Editing a minibinder against a Knr4/Smi1-like protein

The target is a Knr4/Smi1-like domain-containing protein from Gammaproteobacteria.

Target sequence: MNIAELNINVGGRPSVGFSGDESSVHALEARLGRRLPASYLQFIRSANGGHPEAGSFFLDASSDASVGVDWFYSLGGAAADSLEKALDDWAQVLGPFMLPLGRDGGGSQFYISLDSPSGSVWYYSHEGSERIQLADSFDEFLQQLQVHPDFI

Starting minibinder sequence: PIRLPRFDDIEELAAFLHENILPIVRELRAQGRLSGRIPIAEMWDYYQEFRRLNGDADPTAEEFMEYVVRERNR

A model of the two together, with the target as the first chain:
Amino acid sequence: MNIAELNINVGGRPSVGFSGDESSVHALEARLGRRLPASYLQFIRSANGGHPEAGSFFLDASSDASVGVDWFYSLGGAAADSLEKALDDWAQVLGPFMLPLGRDGGGSQFYISLDSPSGSVWYYSHEGSERIQLADSFDEFLQQLQVHPDFI
Amino acid sequence: PIRLPRFDDIEELAAFLHENILPIVRELRAQGRLSGRIPIAEMWDYYQEFRRLNGDADPTAEEFMEYVVRERNR
């Protein structure tokens, strides 16, 4: 899906894109020790955090098994929705060079591995301490997001 | 206006909701009248009760969603 088709919302309103300057991006890159993927930067400029109505990622094309983004973190956001706070909270668990991306309804994490040139996307299941690669790049991850059939 | 069909099972309801209901739900969320995702199983329970209350009526999807809003905010 493209970014508009994800219907990313804050309180039912379209999410506003990141409007901060490059110093905010450079500060985050300095904390991470890696450059952010261009596709991720384009994403947050279009929609800086929020709930995607089309947030489900199917683990197998022929299966109903899926994980779902409940909330994308926002760069420069406040409180629990903040990318910076998520990095504070999750860096030790996720490891170095991992960019928190969002969470599911149960608090499990989506993140981008900046150890990969393409920025592969991963899921951390905190209940089982399991790490699953979802996509080889952030663009590929977004393209595969869908509306979950068990919810509206 | 979108009519609310009679459904024989939860799978038919789910298909209808995904095809037709998201714009209505989005507007209700923008108004602050709904929050969070709603499980299809919960929607099935609302649908069954709504049909019981309305008998042979021919309601719209919007009328059904107004009922859902009332029940979730009760």

Every structure and every verdict on binding here comes from computation, and none from experimental measurement.

The first step is R29H, in the binder's first helix, and it is predicted to leave the binder holding the target less tightly. Histidine is shorter than arginine and usually uncharged, but neither version settles into a reliable position on the target, so there are no contacts to explain the loss. The starting design remains the current lead.

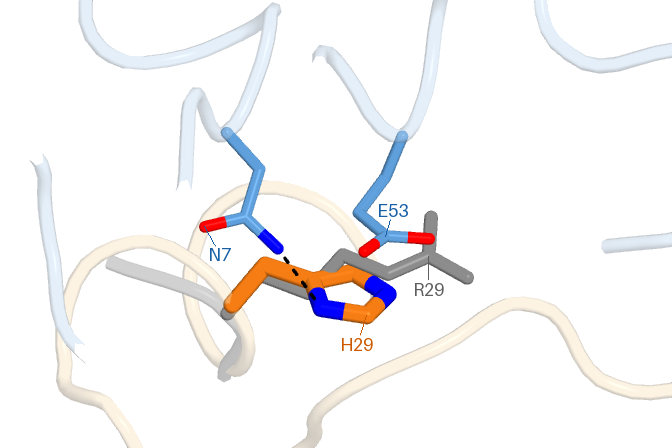
R29H near target N7 and E53, with the old side chain in gray, the new one in orange and target residues in blue. The close-ups each come from a single predicted structure, whose polar contacts are dashed; the discussion ignores those that don't recur across predictions.

As a variant of the current lead, I40A is a weaker predicted binder. The edit trims a branched hydrophobic side chain in the second helix to a methyl group. That could cost packing within the binder or against the target, but the binding mode is too uncertain to say which. Isoleucine stays.

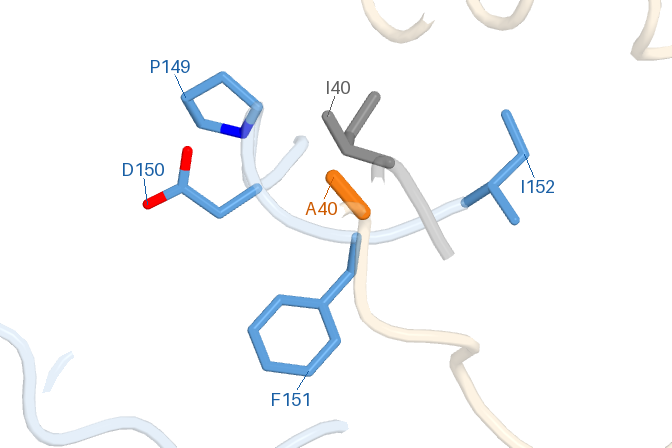
I40A with target residues P149, D150, F151 and I152.

Introducing R26D into the first helix lowers the binder's predicted affinity. A long, positive side chain becomes a short, negative one that is generally less at home in a helix. With neither design placed convincingly on the target, the cause remains open, and the edit is dropped.

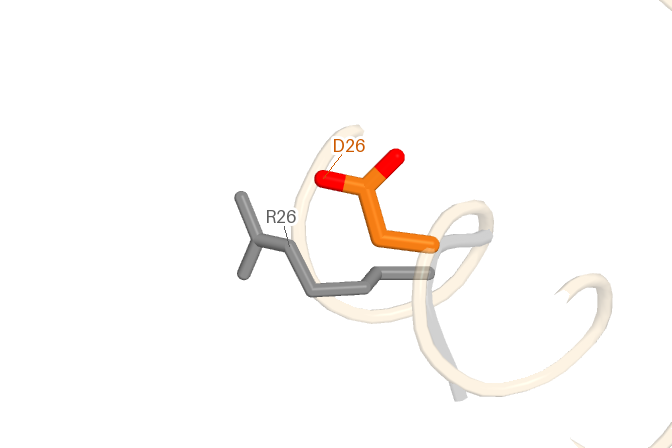
R26D, with no target residue close enough to be drawn.

The modelled affinity conferred by S35R, in the loop between the first two helices, exceeds that of the current lead. The binder now has a well-defined position on the target. Oddly, the new arginine lies close to target R103, another positive charge, so its own contacts do not explain the gain. S35R is carried forward.

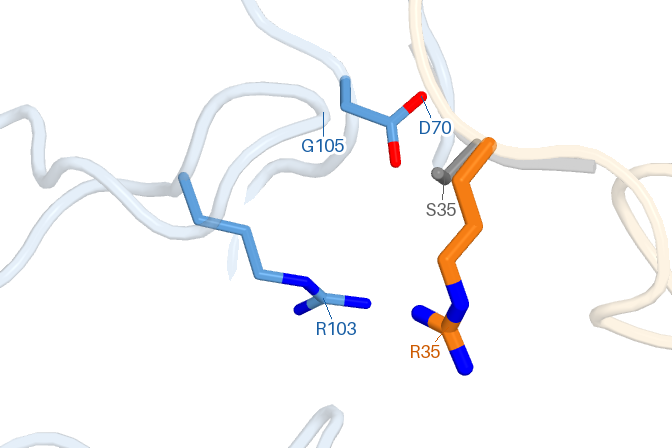
S35R with target residues D70, R103 and G105.

Swapping in R35E at the same position is expected to make a weaker binder. Glutamate might seem a better neighbor for target R103 than arginine is, yet the complex becomes uncertain again. One possible reason is that target D70 is also nearby and would repel an acidic side chain. The current lead keeps R35.

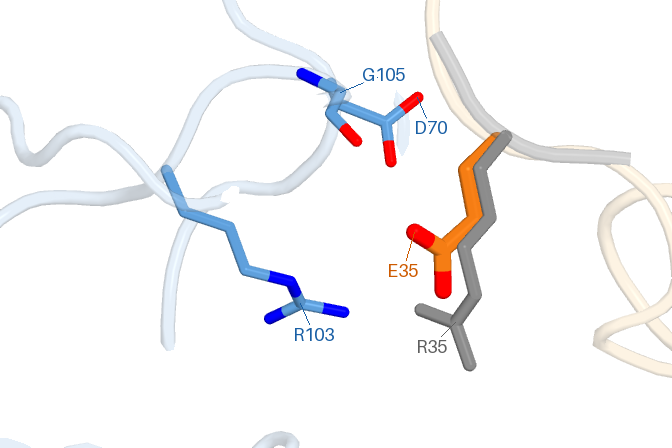
R35E beside target D70, R103 and G105.

Computed against the current lead, R26P is strongly negative for binding. Binder R26 rests against target N9 and G12 and forms a salt bridge with target E53, whereas the variant cannot be placed reliably. Proline gives up the charge and lacks the backbone NH that a helix uses for hydrogen bonding, so it may damage both the contact and the first helix. The edit is discarded.

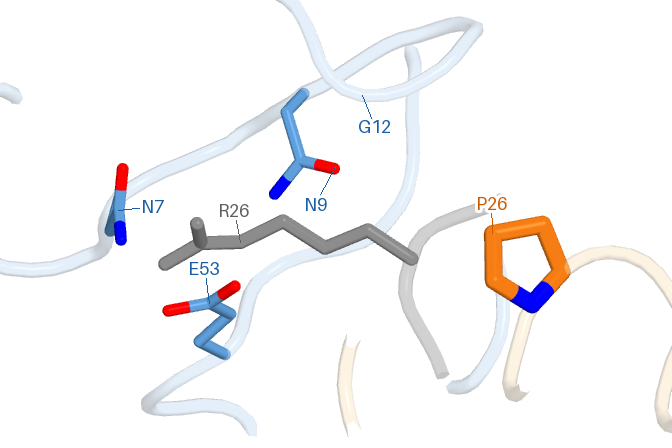
R26P with target residues N7, N9, G12 and E53.

M43H, in the second helix, is predicted to leave the binder attached far less tightly. Binder M43 lies against target I152, and with histidine there is no clear binding mode. A flexible, nonpolar methionine plausibly suits that isoleucine better than a polar ring does, though the binder's own packing could also suffer. Methionine is retained.

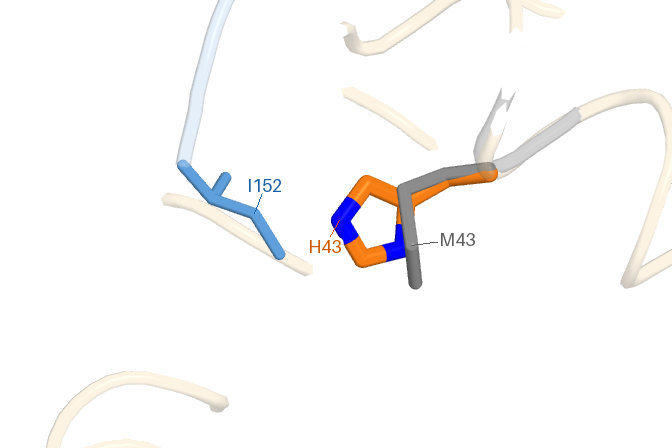
M43H next to target I152.

The loop variant G36N is a weaker binder than the current lead in the prediction. Binder G36 hydrogen-bonds to target D70 through its backbone, while the asparagine version has no dependable placement. Glycine can adopt backbone angles and fit spaces that other residues find difficult, and this bond may rely on that freedom. Glycine stays.

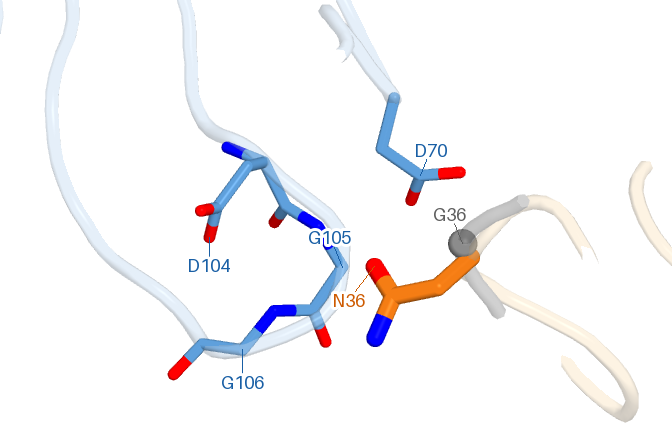
G36N with target residues D70, D104, G105 and G106.

Introducing P39V, just before the second helix, sharply lowers predicted affinity. The binder's proline sits against the aromatic ring of target F151, and with valine the arrangement of the complex is unresolved. Valine is hydrophobic too, which suggests that proline's ring shape or its restraint on the backbone is what matters. The current lead is unchanged.

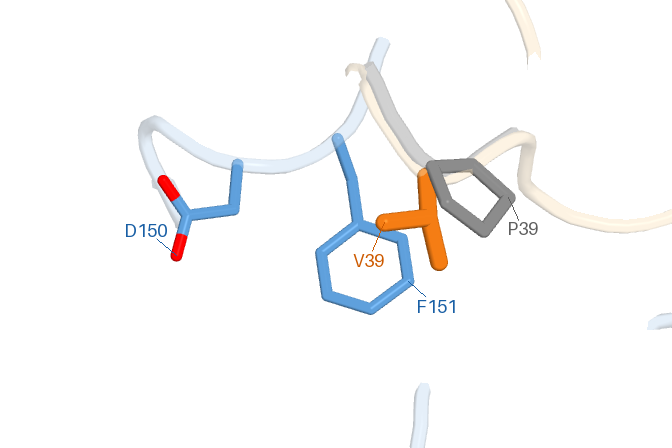
P39V beside target D150 and F151.

The computed affinity with A30M, in the first helix, trails that of the current lead. Binder A30 fits against target G11, but the methionine variant finds no convincing fit. Meeting a glycine means approaching the target's backbone closely, so there may be little room for a long side chain. Alanine is kept.

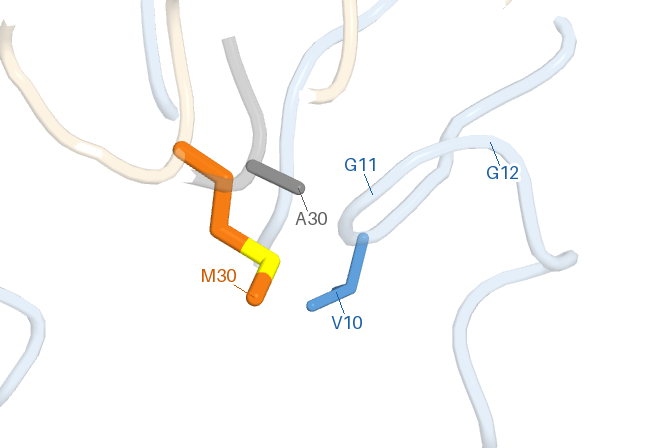
A30M with target residues V10, G11 and G12.

Swapping in H18M/R37M, in the first helix and the loop respectively, is expected to make a much stronger binder. Binder H18 hydrogen-bonds to the backbone of target P149 and F151 and leans on target P149 and I152, while M18 only grazes I152. Binder R37 hydrogen-bonds to target S56 and S66 and lies against target G68 and F151, while M37 keeps only the F151 contact.

Those local losses do not explain an improvement, but the interface also shifts elsewhere. Binder L22 gains contact with target I152, binder R26 with target G11 and binder A30 with target V10, as binder M43 leaves target I152. The first helix may be seating better, though this step alone cannot credit either edit. Both enter the current lead.

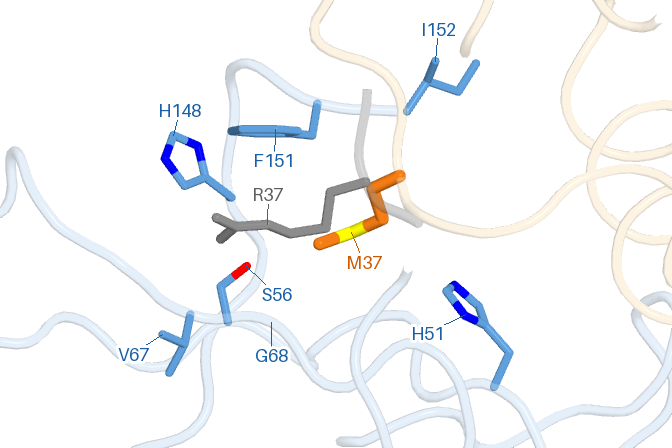
R37M with target residues including S56, G68, F151 and I152.

Computed against this lead, P39I comes out heavily negative for binding. The loop proline still meets target F151, and isoleucine leaves the binder without a trustworthy placement. Valine and isoleucine have now both fared badly here, supporting the idea that hydrophobic bulk cannot replace proline's geometry. The edit is dropped.

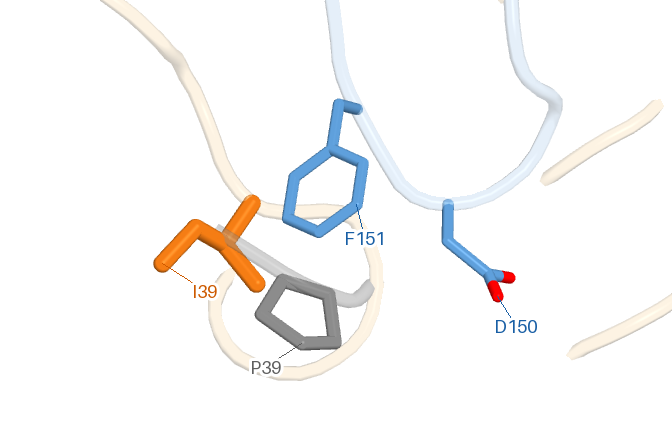
P39I beside target D150 and F151.

G36N, tried again on the updated binder, is predicted to loosen binding greatly. As before, the glycine backbone bonds to target D70, and the asparagine variant has no settled binding mode. A loss in both backgrounds suggests that the preference belongs to the loop itself. Binder G36 is retained.

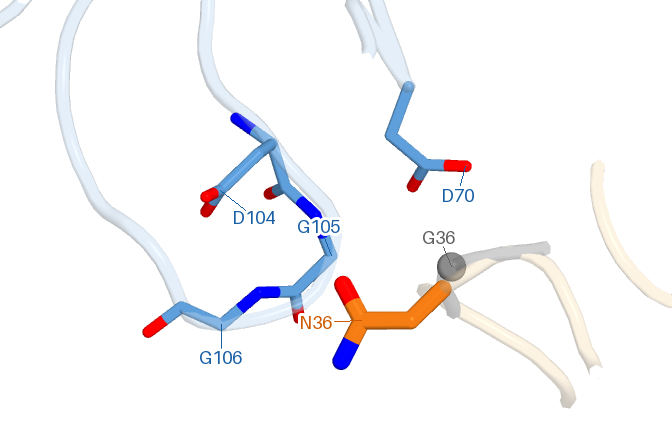
G36N near target D70, D104, G105 and G106.

As a variant of the current lead, M37R is a stronger predicted binder. Methionine contacts only target F151. The restored arginine keeps that contact, reaches target G68, and hydrogen-bonds to target S56 and to both the side chain and backbone of target S66. Its nonpolar stem and polar tip appear to suit this mixed surface, even though binder L17 loses some packing against target I152.

M37R is carried forward, and it also untangles the earlier pair. The current lead now differs from the S35R design only by H18M, so that edit accounts for the large predicted gain between them.

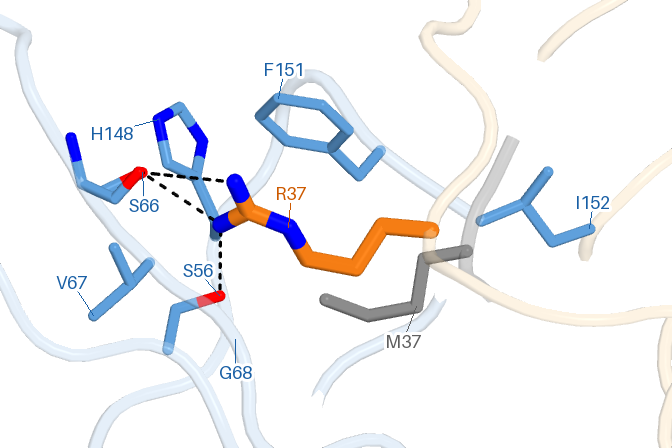
M37R with target residues including S56, S66, G68 and F151.

Introducing R37I lowers modelled affinity by a wide margin. Isoleucine's side chain cannot make arginine's hydrogen bonds to target S56 and S66, and the variant has no clear position on the target. Methionine also lacks those bonds yet supports a defined complex, so isoleucine's shorter, branched shape may be an additional problem. Arginine stays.

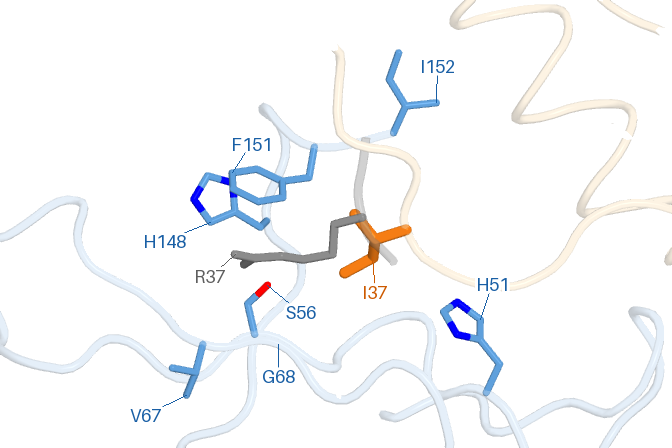
R37I with target residues including S56, G68, H148 and F151.

The predicted affinity conferred by L17F/L22E, both in the first helix, falls far below that of the current lead. Binder L17 just brushes target I152 and binder L22 sits against it, while the variant's contacts cannot be assigned with confidence. A charge beside that isoleucine could be costly, and phenylalanine could crowd its neighbors, but the two effects cannot be separated. Neither edit is kept.

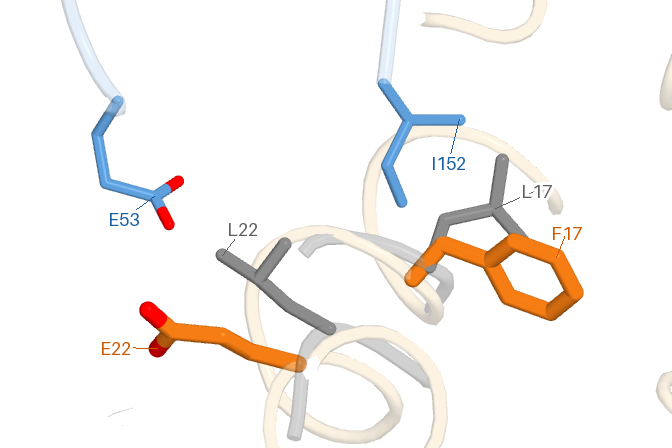
L17F/L22E with target residues E53 and I152.

Swapping in R35Q is expected to leave an about equally good binder. The loop arginine rests on target G105, close to the like charge of target R103. Glutamine removes that pairing but only skims target D70 and G105, while binder L17 regains its packing against target I152. These small changes may cancel, and a positive charge seems unnecessary here. The current lead keeps R35.

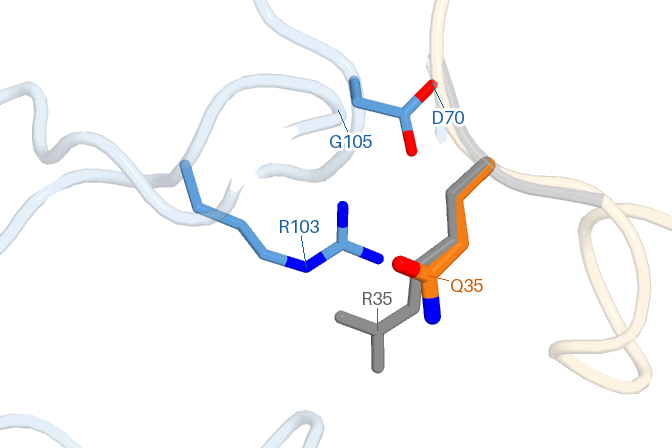
R35Q beside target D70, R103 and G105.

Compared with the current lead, G36R is computed to be strongly negative for binding. Glycine's backbone hydrogen bond to target D70 gives way to an uncertain complex. Since asparagine also loses here, the likeliest reading is that an added side chain crowds the target or disturbs the loop's shape. The edit is set aside.

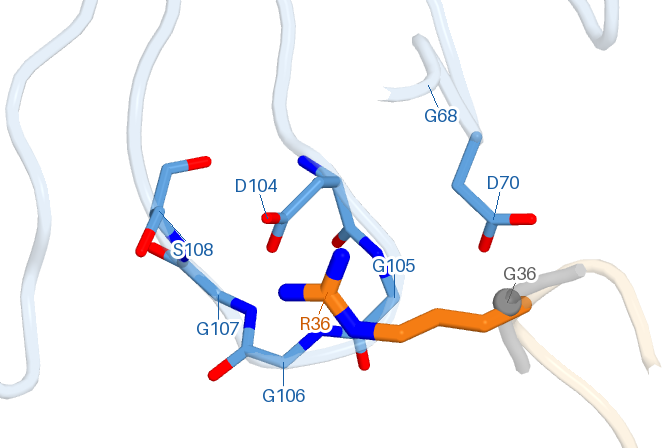
G36R with target G68, D70 and the stretch from D104 to S108.

R35K is predicted to leave the binder holding the target about as tightly. Lysine preserves the contact with target G105 without arginine's close approach to target R103. Relief from that like charge again brings no clear benefit, suggesting that it costs little. The current lead stays as it is.

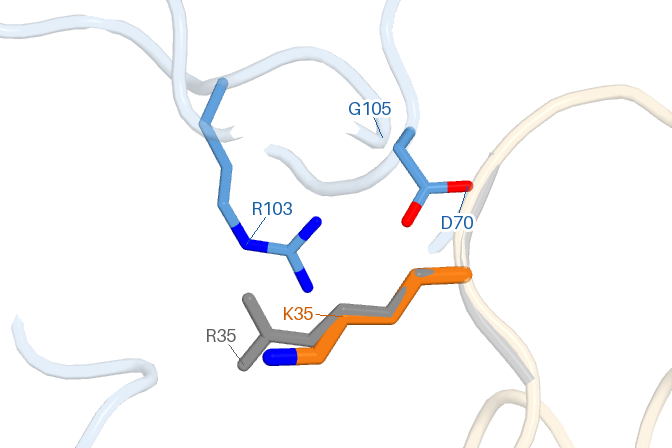
R35K beside target D70, R103 and G105.

The best design overall is the starting binder with H18M/S35R. It has a confidently modelled interface and is predicted to bind far better than the start.

Final sequence: PIRLPRFDDIEELAAFLMENILPIVRELRAQGRLRGRIPIAEMWDYYQEFRRLNGDADPTAEEFMEYVVRERNR

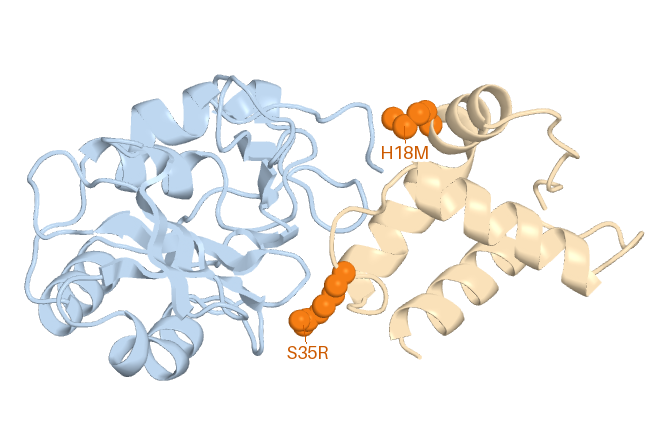
The whole final complex, with the target in pale blue, the binder in pale orange and the side chains that differ from the start as orange spheres.

The predictions favor a binder that grips the end of the target chain, D150 to I152, with both backbone and side chains. Binder I38 and I40 make backbone-to-backbone hydrogen bonds with target I152 and D150 respectively. Binder R37, P39 and I40 gather around target F151, while binder M18 and L22 cover target I152. Methionine is preferred to histidine at binder positions 18 and 43, although M43 no longer contacts the target in the final model.

Along the first helix, the predictions favor arginines facing the target's acidic residues: binder R26 pairs with target E53, and binder R29 pairs with target D70 while also contacting target H51 and the backbone of I152. These contacts, and those of binder I40, may explain in hindsight the losses from R26D, R29H and I40A. A small alanine suits binder position 30, against target V10.

In the binder's loop, the favored residues are glycine at 36 for the backbone bond to target D70, arginine at 37 for target S56 and S66, and proline at 39. Position 35 is more tolerant, with arginine, lysine and glutamine about level, while serine and glutamate fall behind arginine. The predictions argue against acidic residues at binder positions 26 and 35, proline at 26, added bulk at 30 or 36, branched hydrophobic replacements at 37 or 39, and the L17F/L22E pair.